User: How does this 86-residue minibinder sit on its target, a DUF3850 domain-containing protein from Bacillus?

Starting design: GSEEEYEYNYRRLFFQGPDGDNGWMILIFISPKEVNLVVNINENATPEVIEEARKAGEKVLAKLRKKYPDYEIKYVYQSYRITLVR

Target: MIVHHLKILPEEFEAISKGAAEVTVSENIYKAKDVLCLHEWKGECTKRVIEVLVLDRRQSLTPGLIVLKIEKMKEGENNSDLFK

Here is the predicted structure of the unmutated complex.
Amino acid sequence: MIVHHLKILPEEFEAISKGAAEVTVSENIYKAKDVLCLHEWKGECTKRVIEVLVLDRRQSLTPGLIVLKIEKMKEGENNSDLFK
Amino acid sequence: GSEEEYEYNYRRLFFQGPDGDNGWMILIFISPKEVNLVVNINENATPEVIEEARKAGEKVLAKLRKKYPDYEIKYVYQSYRITLVR
């Protein structure tokens, strides 16, 4: 498992928040079972971050781009005591 | 089923720095055999932010050892850089 940190625009951040199942990337370094930490970016990073699991990858029809199949990670409530 | 190949129990912990910035974060990934405690610190973090992240990680680690005494706990400190998605 590798954790990658990526900037995304607010429109894409909102789509992923609402359950979008894919994200397009320019590098072929993201593998199944890796985690993407997607940082909302408006000229600078905001405090909003979404963590997604990479499920699969395929070549885009657009040369030089890779499409990642993603799933928003589920937060577990049985571990809330770890923080306080 | 095939979904078992990708089963991760994810536990997100946001530990914001003293000012609430995204200077560091703690991520906890729980699977049937192991716990991955990931402390990620922004590559531009000040010594004060680094020390606070380290202290927070140690506090969480102590709680994880109590909660999951029979699990292997992998503890990862990494600086990170936020790169373009494309």
């Amino acid at each position: 498992m590798i954790v990658h940190h990526l900037k995304i625009l607010p429109e894409e951040f909102e789509a992923i928040s609402k359950g979008a199942a894919e994200v397009t990337v320019s590098e072929n370094i993201y593998k199944a079972k890796d985690v993407l930490c997607l940082h909302e970016w408006k000229g600078e990073c905001t405090k909003r971050v979404i963590e997604v699991l990479v499920l699969d990858r395929r070549q885009s029809l657009t040369p030089g781009l890779i499409v990642l199949k993603i799933e928003k990670m589920k937060e577990g409530e049985n571990n809330s005591d770890l923080f306080k | 089923g095939s979904e078992e190949e990708y089963e991760y129990n994810y536990r997100r912990l946001f530990f914001q720095g003293p000012d609430g910035d995204n200077g560091w974060m703690i991520l906890i990934f729980i699977s049937p055999k192991e716990v991955n405690l990931v402390v990620n610190i922004n590559e531009n973090a000040t010594p004060e932010v680094i020390e606070e992240a380290r202290k927070a990680g140690e506090k969480v680690l102590a709680k994880l050892r109590k909660k999951y005494p029979d699990y292997e706990i992998k503890y990862v400190y990494q600086s990170y850089r936020i790169t373009l998605v494309r």

Reply: The binder's tail pairs backbone to backbone with target His5, Lys7 and Ser26, ending in a salt bridge from Arg86 to target Glu12. Its strands cover target Met1, Val3 and Met73, and its helix meets target Leu82. All structures and outcomes here are computed, not measured.

User: Would proline in place of binder Ile82 be expected to raise or lower binding?

Reply: Raise it, most likely. Proline keeps target His5, Lys7 and His39 while giving up Leu6 and Cys45, and binder Leu84 gains target Trp41. The ring may stiffen the tail in a useful shape. This mutant becomes the running best.

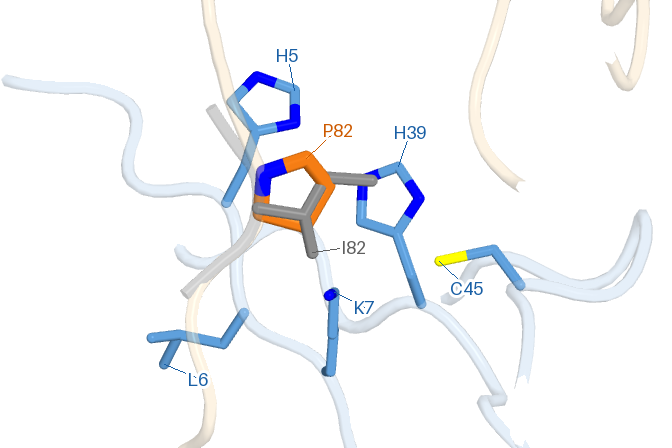
Proline in place of Ile82 near target His5, Lys7 and His39, with the old side chain gray, the new orange and target residues blue. Here and below, any dashes link polar atoms that lie close in one sampled model; a bond that most other predictions lack is treated as absent in the text.

User: Do proline in place of Gln16, isoleucine in place of Pro82 and serine in place of Val85 weaken or strengthen the running best's binding?

Reply: They are predicted to weaken it. Ser85 keeps the backbone pairing but loses target Ile8, while Pro16 reaches target Lys47. Undoing the helpful Pro82 probably contributes.

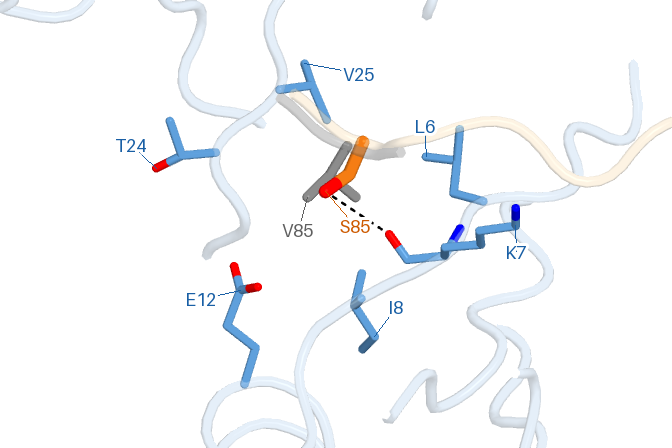
Serine in place of Val85, near target Leu6, Lys7 and Ile8.

User: Up, down or flat: binding with tryptophan in place of Arg11, serine in place of Gln16 and tyrosine in place of Asn36?

Reply: Flat, as modelled, so the running best stays. Trp11 adds target Gly76, Glu77 and Asn79, but binder Ile26 and Val60 leave target Phe83, perhaps cancelling the gain.

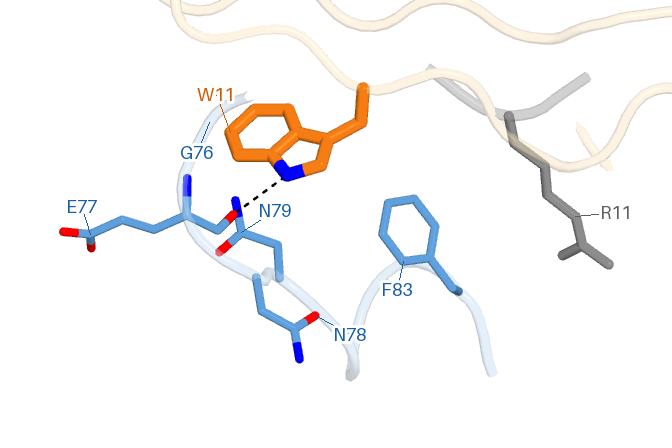
Tryptophan in place of Arg11, near target Gly76, Glu77, Asn79 and Phe83.

User: What verdict would you give isoleucine in place of Tyr6, tyrosine in place of Phe14 and glycine in place of Leu27?

Reply: Neutral; predicted binding is flat, and none is kept. Position 14 loses target Val49 and position 27 loses target Glu51, suggesting that these contacts are dispensable here.

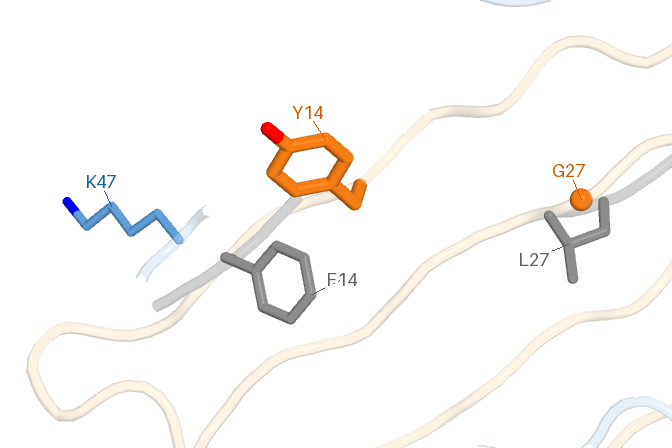
Tyrosine in place of Phe14 and glycine in place of Leu27, with target Lys47.

User: Would isoleucine in place of Phe29 and aspartate in place of both Thr83 and Leu84 raise or lower binding?

Reply: The prediction is a rise, making this the running best. Asp84 trades packing against target Lys7 and Trp41 for a salt bridge to that lysine. Ile29 retains target Met1, Val35 and Met73, and Asp83 keeps the backbone pairing. The charge pair is a plausible cause, though no mutation is isolated.

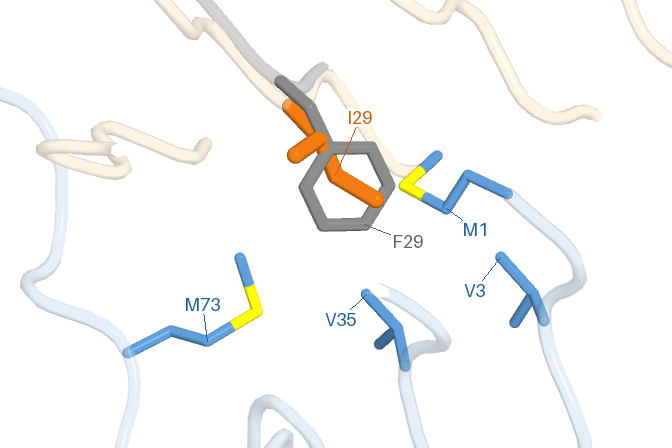
Isoleucine in place of Phe29, near target Met1, Val3, Val35 and Met73.

User: Do tyrosine in place of Arg12, glutamate in place of Met25 and alanine in place of Ile28 weaken or strengthen binding?

Reply: They weaken predicted binding greatly. Met25 lay against target His5, and Ile28 against target Leu82 and Phe83. Losing that packing may matter, but the mutant cannot be placed reliably, so its contacts are unknown.

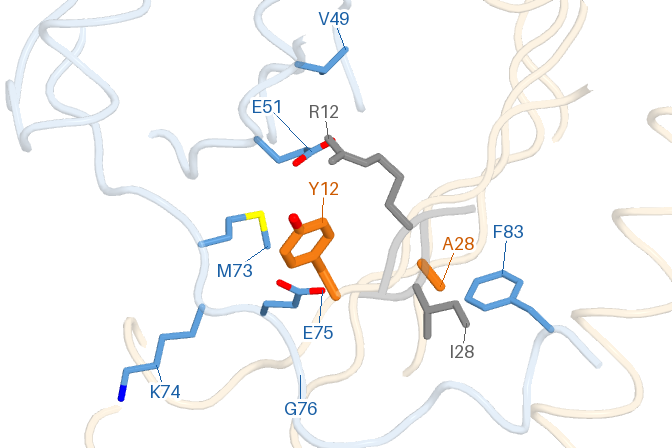
Tyrosine in place of Arg12 and alanine in place of Ile28, laid onto the earlier pose near target Glu51 and Phe83.

User: Up, down or flat with alanine in place of Val60?

Reply: Down, by prediction. Valine on the binder's helix rests against target Phe83, which alanine hardly reaches. The ring seems to need that hydrophobic support.

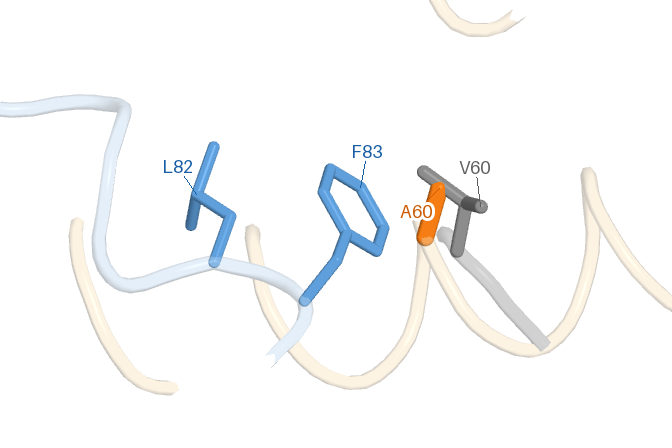
Alanine in place of Val60, near target Leu82 and Phe83.

User: Your verdict on methionine in place of Arg12, asparagine in place of Met25 and histidine in place of Arg86?

Reply: Very unfavourable; computed binding falls sharply. His86 loses the salt bridge to target Glu12, Asn25 leaves target His5, and the binder shifts. Met12's new packing around target Met73 apparently cannot compensate.

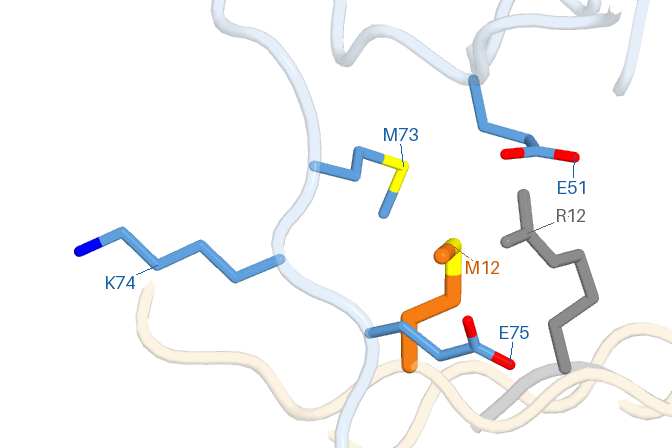
Methionine in place of Arg12, near target Glu51, Met73 and Glu75.

User: Would arginine in place of Met25, glutamate in place of Pro82 and leucine in place of Asp84 be expected to raise or lower binding?

Reply: Lower it, most likely by a lot. In an altered pose, Arg25 leaves target His5 for Glu51, Glu82 loses proline's seat against target His5 and His39, and Leu84 cannot form the salt bridge to target Lys7. Any of these could contribute.

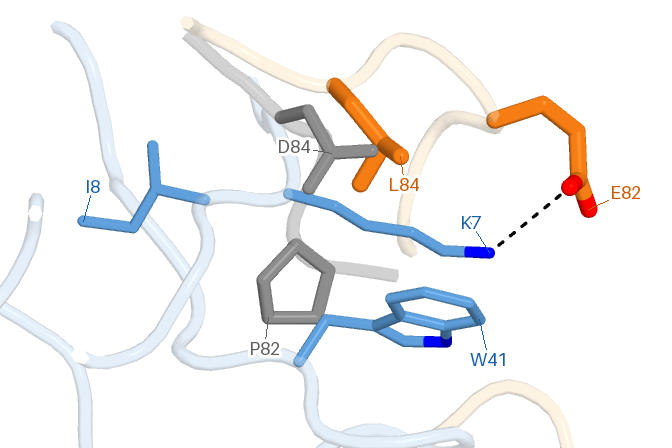
Glutamate in place of Pro82 and leucine in place of Asp84, near target Lys7, Ile8 and Trp41.

User: Do tyrosine in place of Arg12, alanine in place of Ile28 and serine in place of Val85 weaken or strengthen binding?

Reply: Neither; modelled binding is steady, and the running best stands. The binder moves, with Tyr12 hydrogen-bonding to target Glu51 and Gly76 as Ala28 loses target Leu82 and Phe83. Both mutations also accompanied Glu25, which makes that glutamate the likely cause of the earlier large drop.

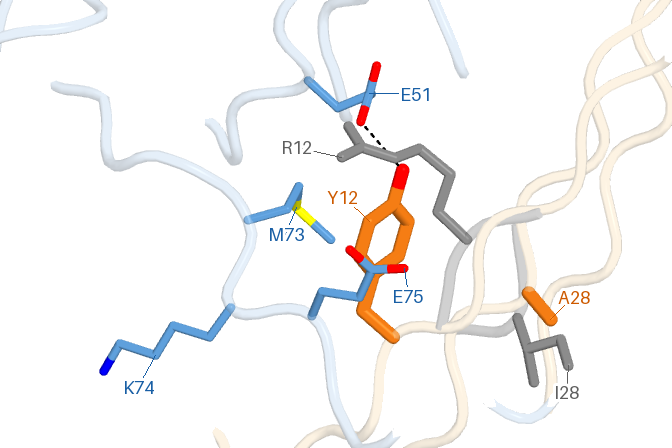
Tyrosine in place of Arg12 and alanine in place of Ile28, with target Glu51, Met73 and Glu75.

User: Up, down or flat with aspartate in place of Glu3, glutamine in place of Arg12 and isoleucine in place of Pro82?

Reply: Down, as computed. Positions 3 and 12 make little or no contact either way, and Ile82 touches much the same patch as proline. The contacts explain little, but the result fits the earlier preference for proline.

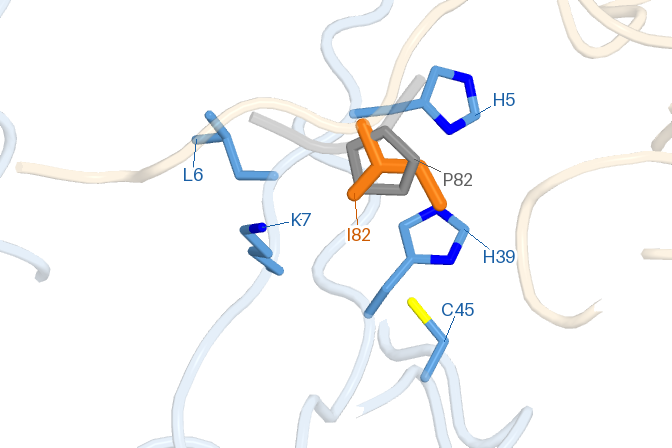
Isoleucine in place of Pro82, near target His5, Leu6 and His39.

User: What is the verdict on isoleucine in place of Gln16, asparagine in place of Lys59 and glutamine in place of Lys63?

Reply: Strongly unfavourable for predicted binding. Gln63 still touches target Leu82 but loses lysine's hydrogen bonds to the backbone of target Asp81 and Lys84, and the pose changes. Positive charge on the helix may help hold the target's C-terminal end.

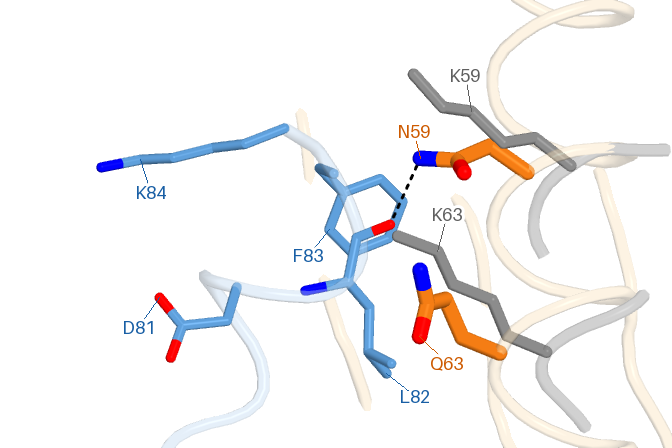
Glutamine in place of Lys63 and asparagine in place of Lys59, near target Asp81 through Lys84.

User: Would serine in place of Phe14, lysine in place of Ala56 and threonine in place of Asp83 be expected to raise or lower binding?

Reply: Raise it, most likely, and all three enter the running best. As the binder resettles, Ser14 hydrogen-bonds to target Glu51, where phenylalanine only grazed target Lys47. Unlike alanine, Lys56 reaches the backbone of target Phe83 and Lys84. Thr83 pairs just as aspartate did. The new polar contacts may help, but the credit cannot be divided.

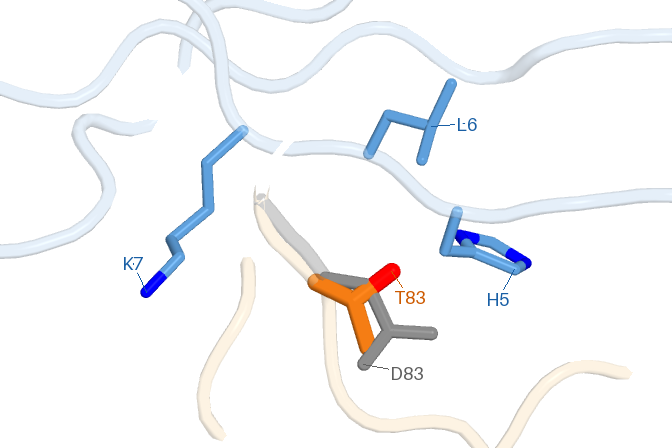
Threonine in place of Asp83, near target His5, Leu6 and Lys7.

User: Do proline in place of Leu27, glutamate in place of Lys63 and lysine in place of Arg86 weaken or strengthen binding?

Reply: They weaken it severely in the prediction. The binder is displaced: Pro27 loses target Val3 and Glu51, Glu63 loses the bonds to target Asp81 and Lys84, and Lys86 pairs with target Glu27 instead of Glu12. Proline may also distort its strand.

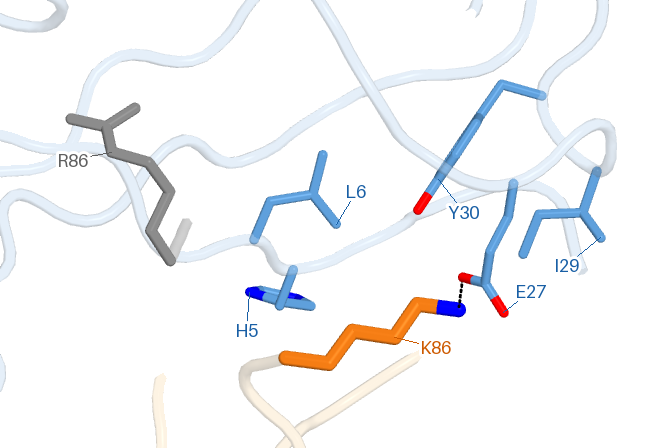
Lysine in place of Arg86, near target His5, Leu6 and Glu27.

User: Up, down or flat with leucine in place of Lys56?

Reply: Flat, by prediction, so lysine stays. Leucine loses the hydrogen bonds to target Phe83 and Lys84 and only brushes the former, which suggests that those bonds are not essential.

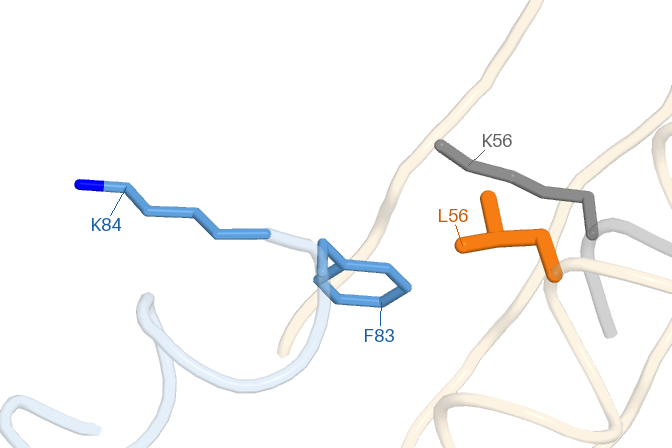
Leucine in place of Lys56, near target Phe83 and Lys84.

User: How would you judge asparagine in place of Arg12, tyrosine in place of Ile29 and serine in place of Pro82?

Reply: Unfavourable; expected binding drops steeply. With the binder repositioned, Asn12 loses arginine's salt bridge to target Glu51 and its backbone pairing with target Lys74 and Gly76. Ser82 has no lasting contact, whereas Tyr29 keeps isoleucine's partners, so positions 12 and 82 are the likelier causes.

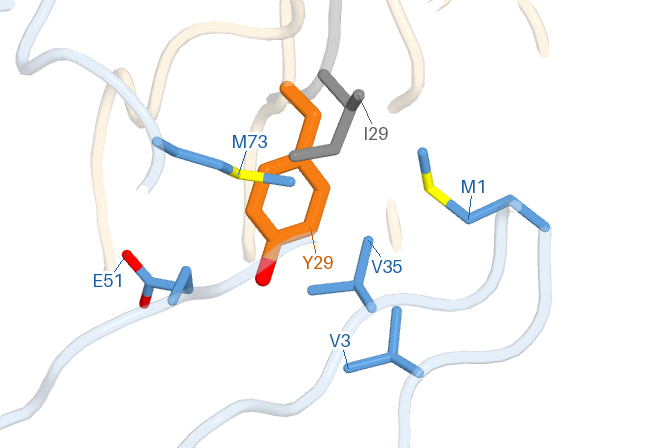
Tyrosine in place of Ile29, near target Met1, Val35, Glu51 and Met73.

User: Would histidine in place of Arg11 and phenylalanine in place of both Leu13 and Asn36 raise or lower binding?

Reply: Lower it greatly, as modelled. The pose moves, His11 swaps a hydrogen bond to target Glu75 for one to Asn79, and Phe13 keeps target Phe83 but loses Gly76 through Asn78. Phe36 still meets target Met1. The first strand may fit the target's loop less well.

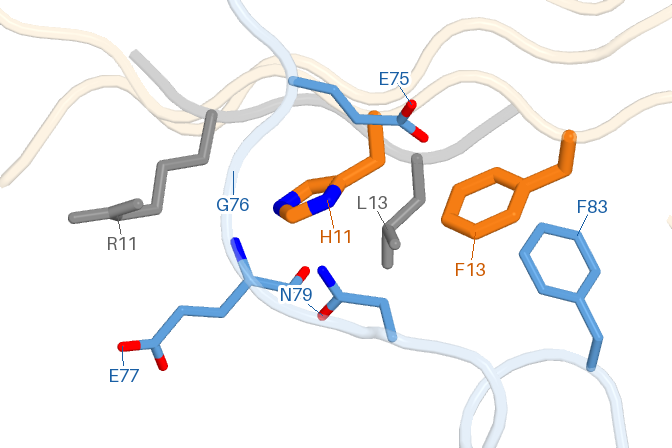
Histidine in place of Arg11 and phenylalanine in place of Leu13, near target Gly76, Asn79 and Phe83.

User: Which design is best overall, and what does this target want?

Reply: The best design is: GSEEEYEYNYRRLSFQGPDGDNGWMILIIISPKEVNLVVNINENATPEVIEEARKKGEKVLAKLRKKYPDYEIKYVYQSYRPTDVR

It carries Ser14, Ile29, Lys56, Pro82 and Asp84, with Thr83 restored. It is predicted to bind far better than the start, with a confidently modelled interface.

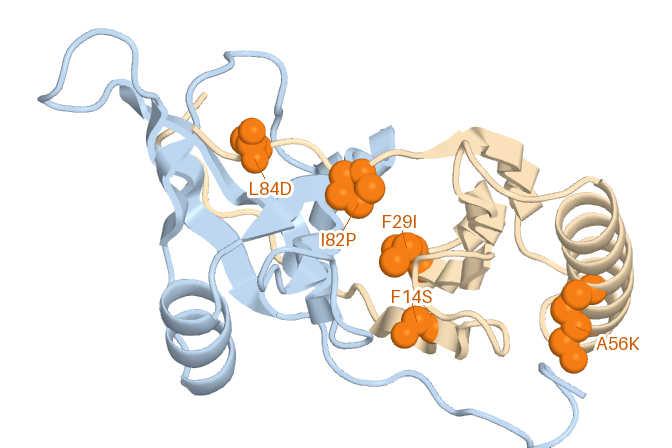
The final complex, with the target pale blue, the binder pale orange and side chains that differ from the start as orange spheres.

The predictions favour a binder tail with proline at 82 against target His5 and His39, and backbone pairing through positions 83 and 85. An acid at 84 for target Lys7 and arginine at 86 for target Glu12 also appear useful, though that evidence comes from combined mutations.

With the same caution, they favour methionine at binder position 25 against target His5, a hydrophobic residue at 29, and Arg11, Arg12 and Leu13 along the target's loop around Gly76. On the helix, they favour valine over alanine at 60 beside target Phe83, and probably lysine at 63, while 56 accepts lysine or leucine.

They argue against polar or charged replacements at 25 and 82, and against removing Lys63 or Arg86, all of which appear only in mutants with much poorer predicted binding.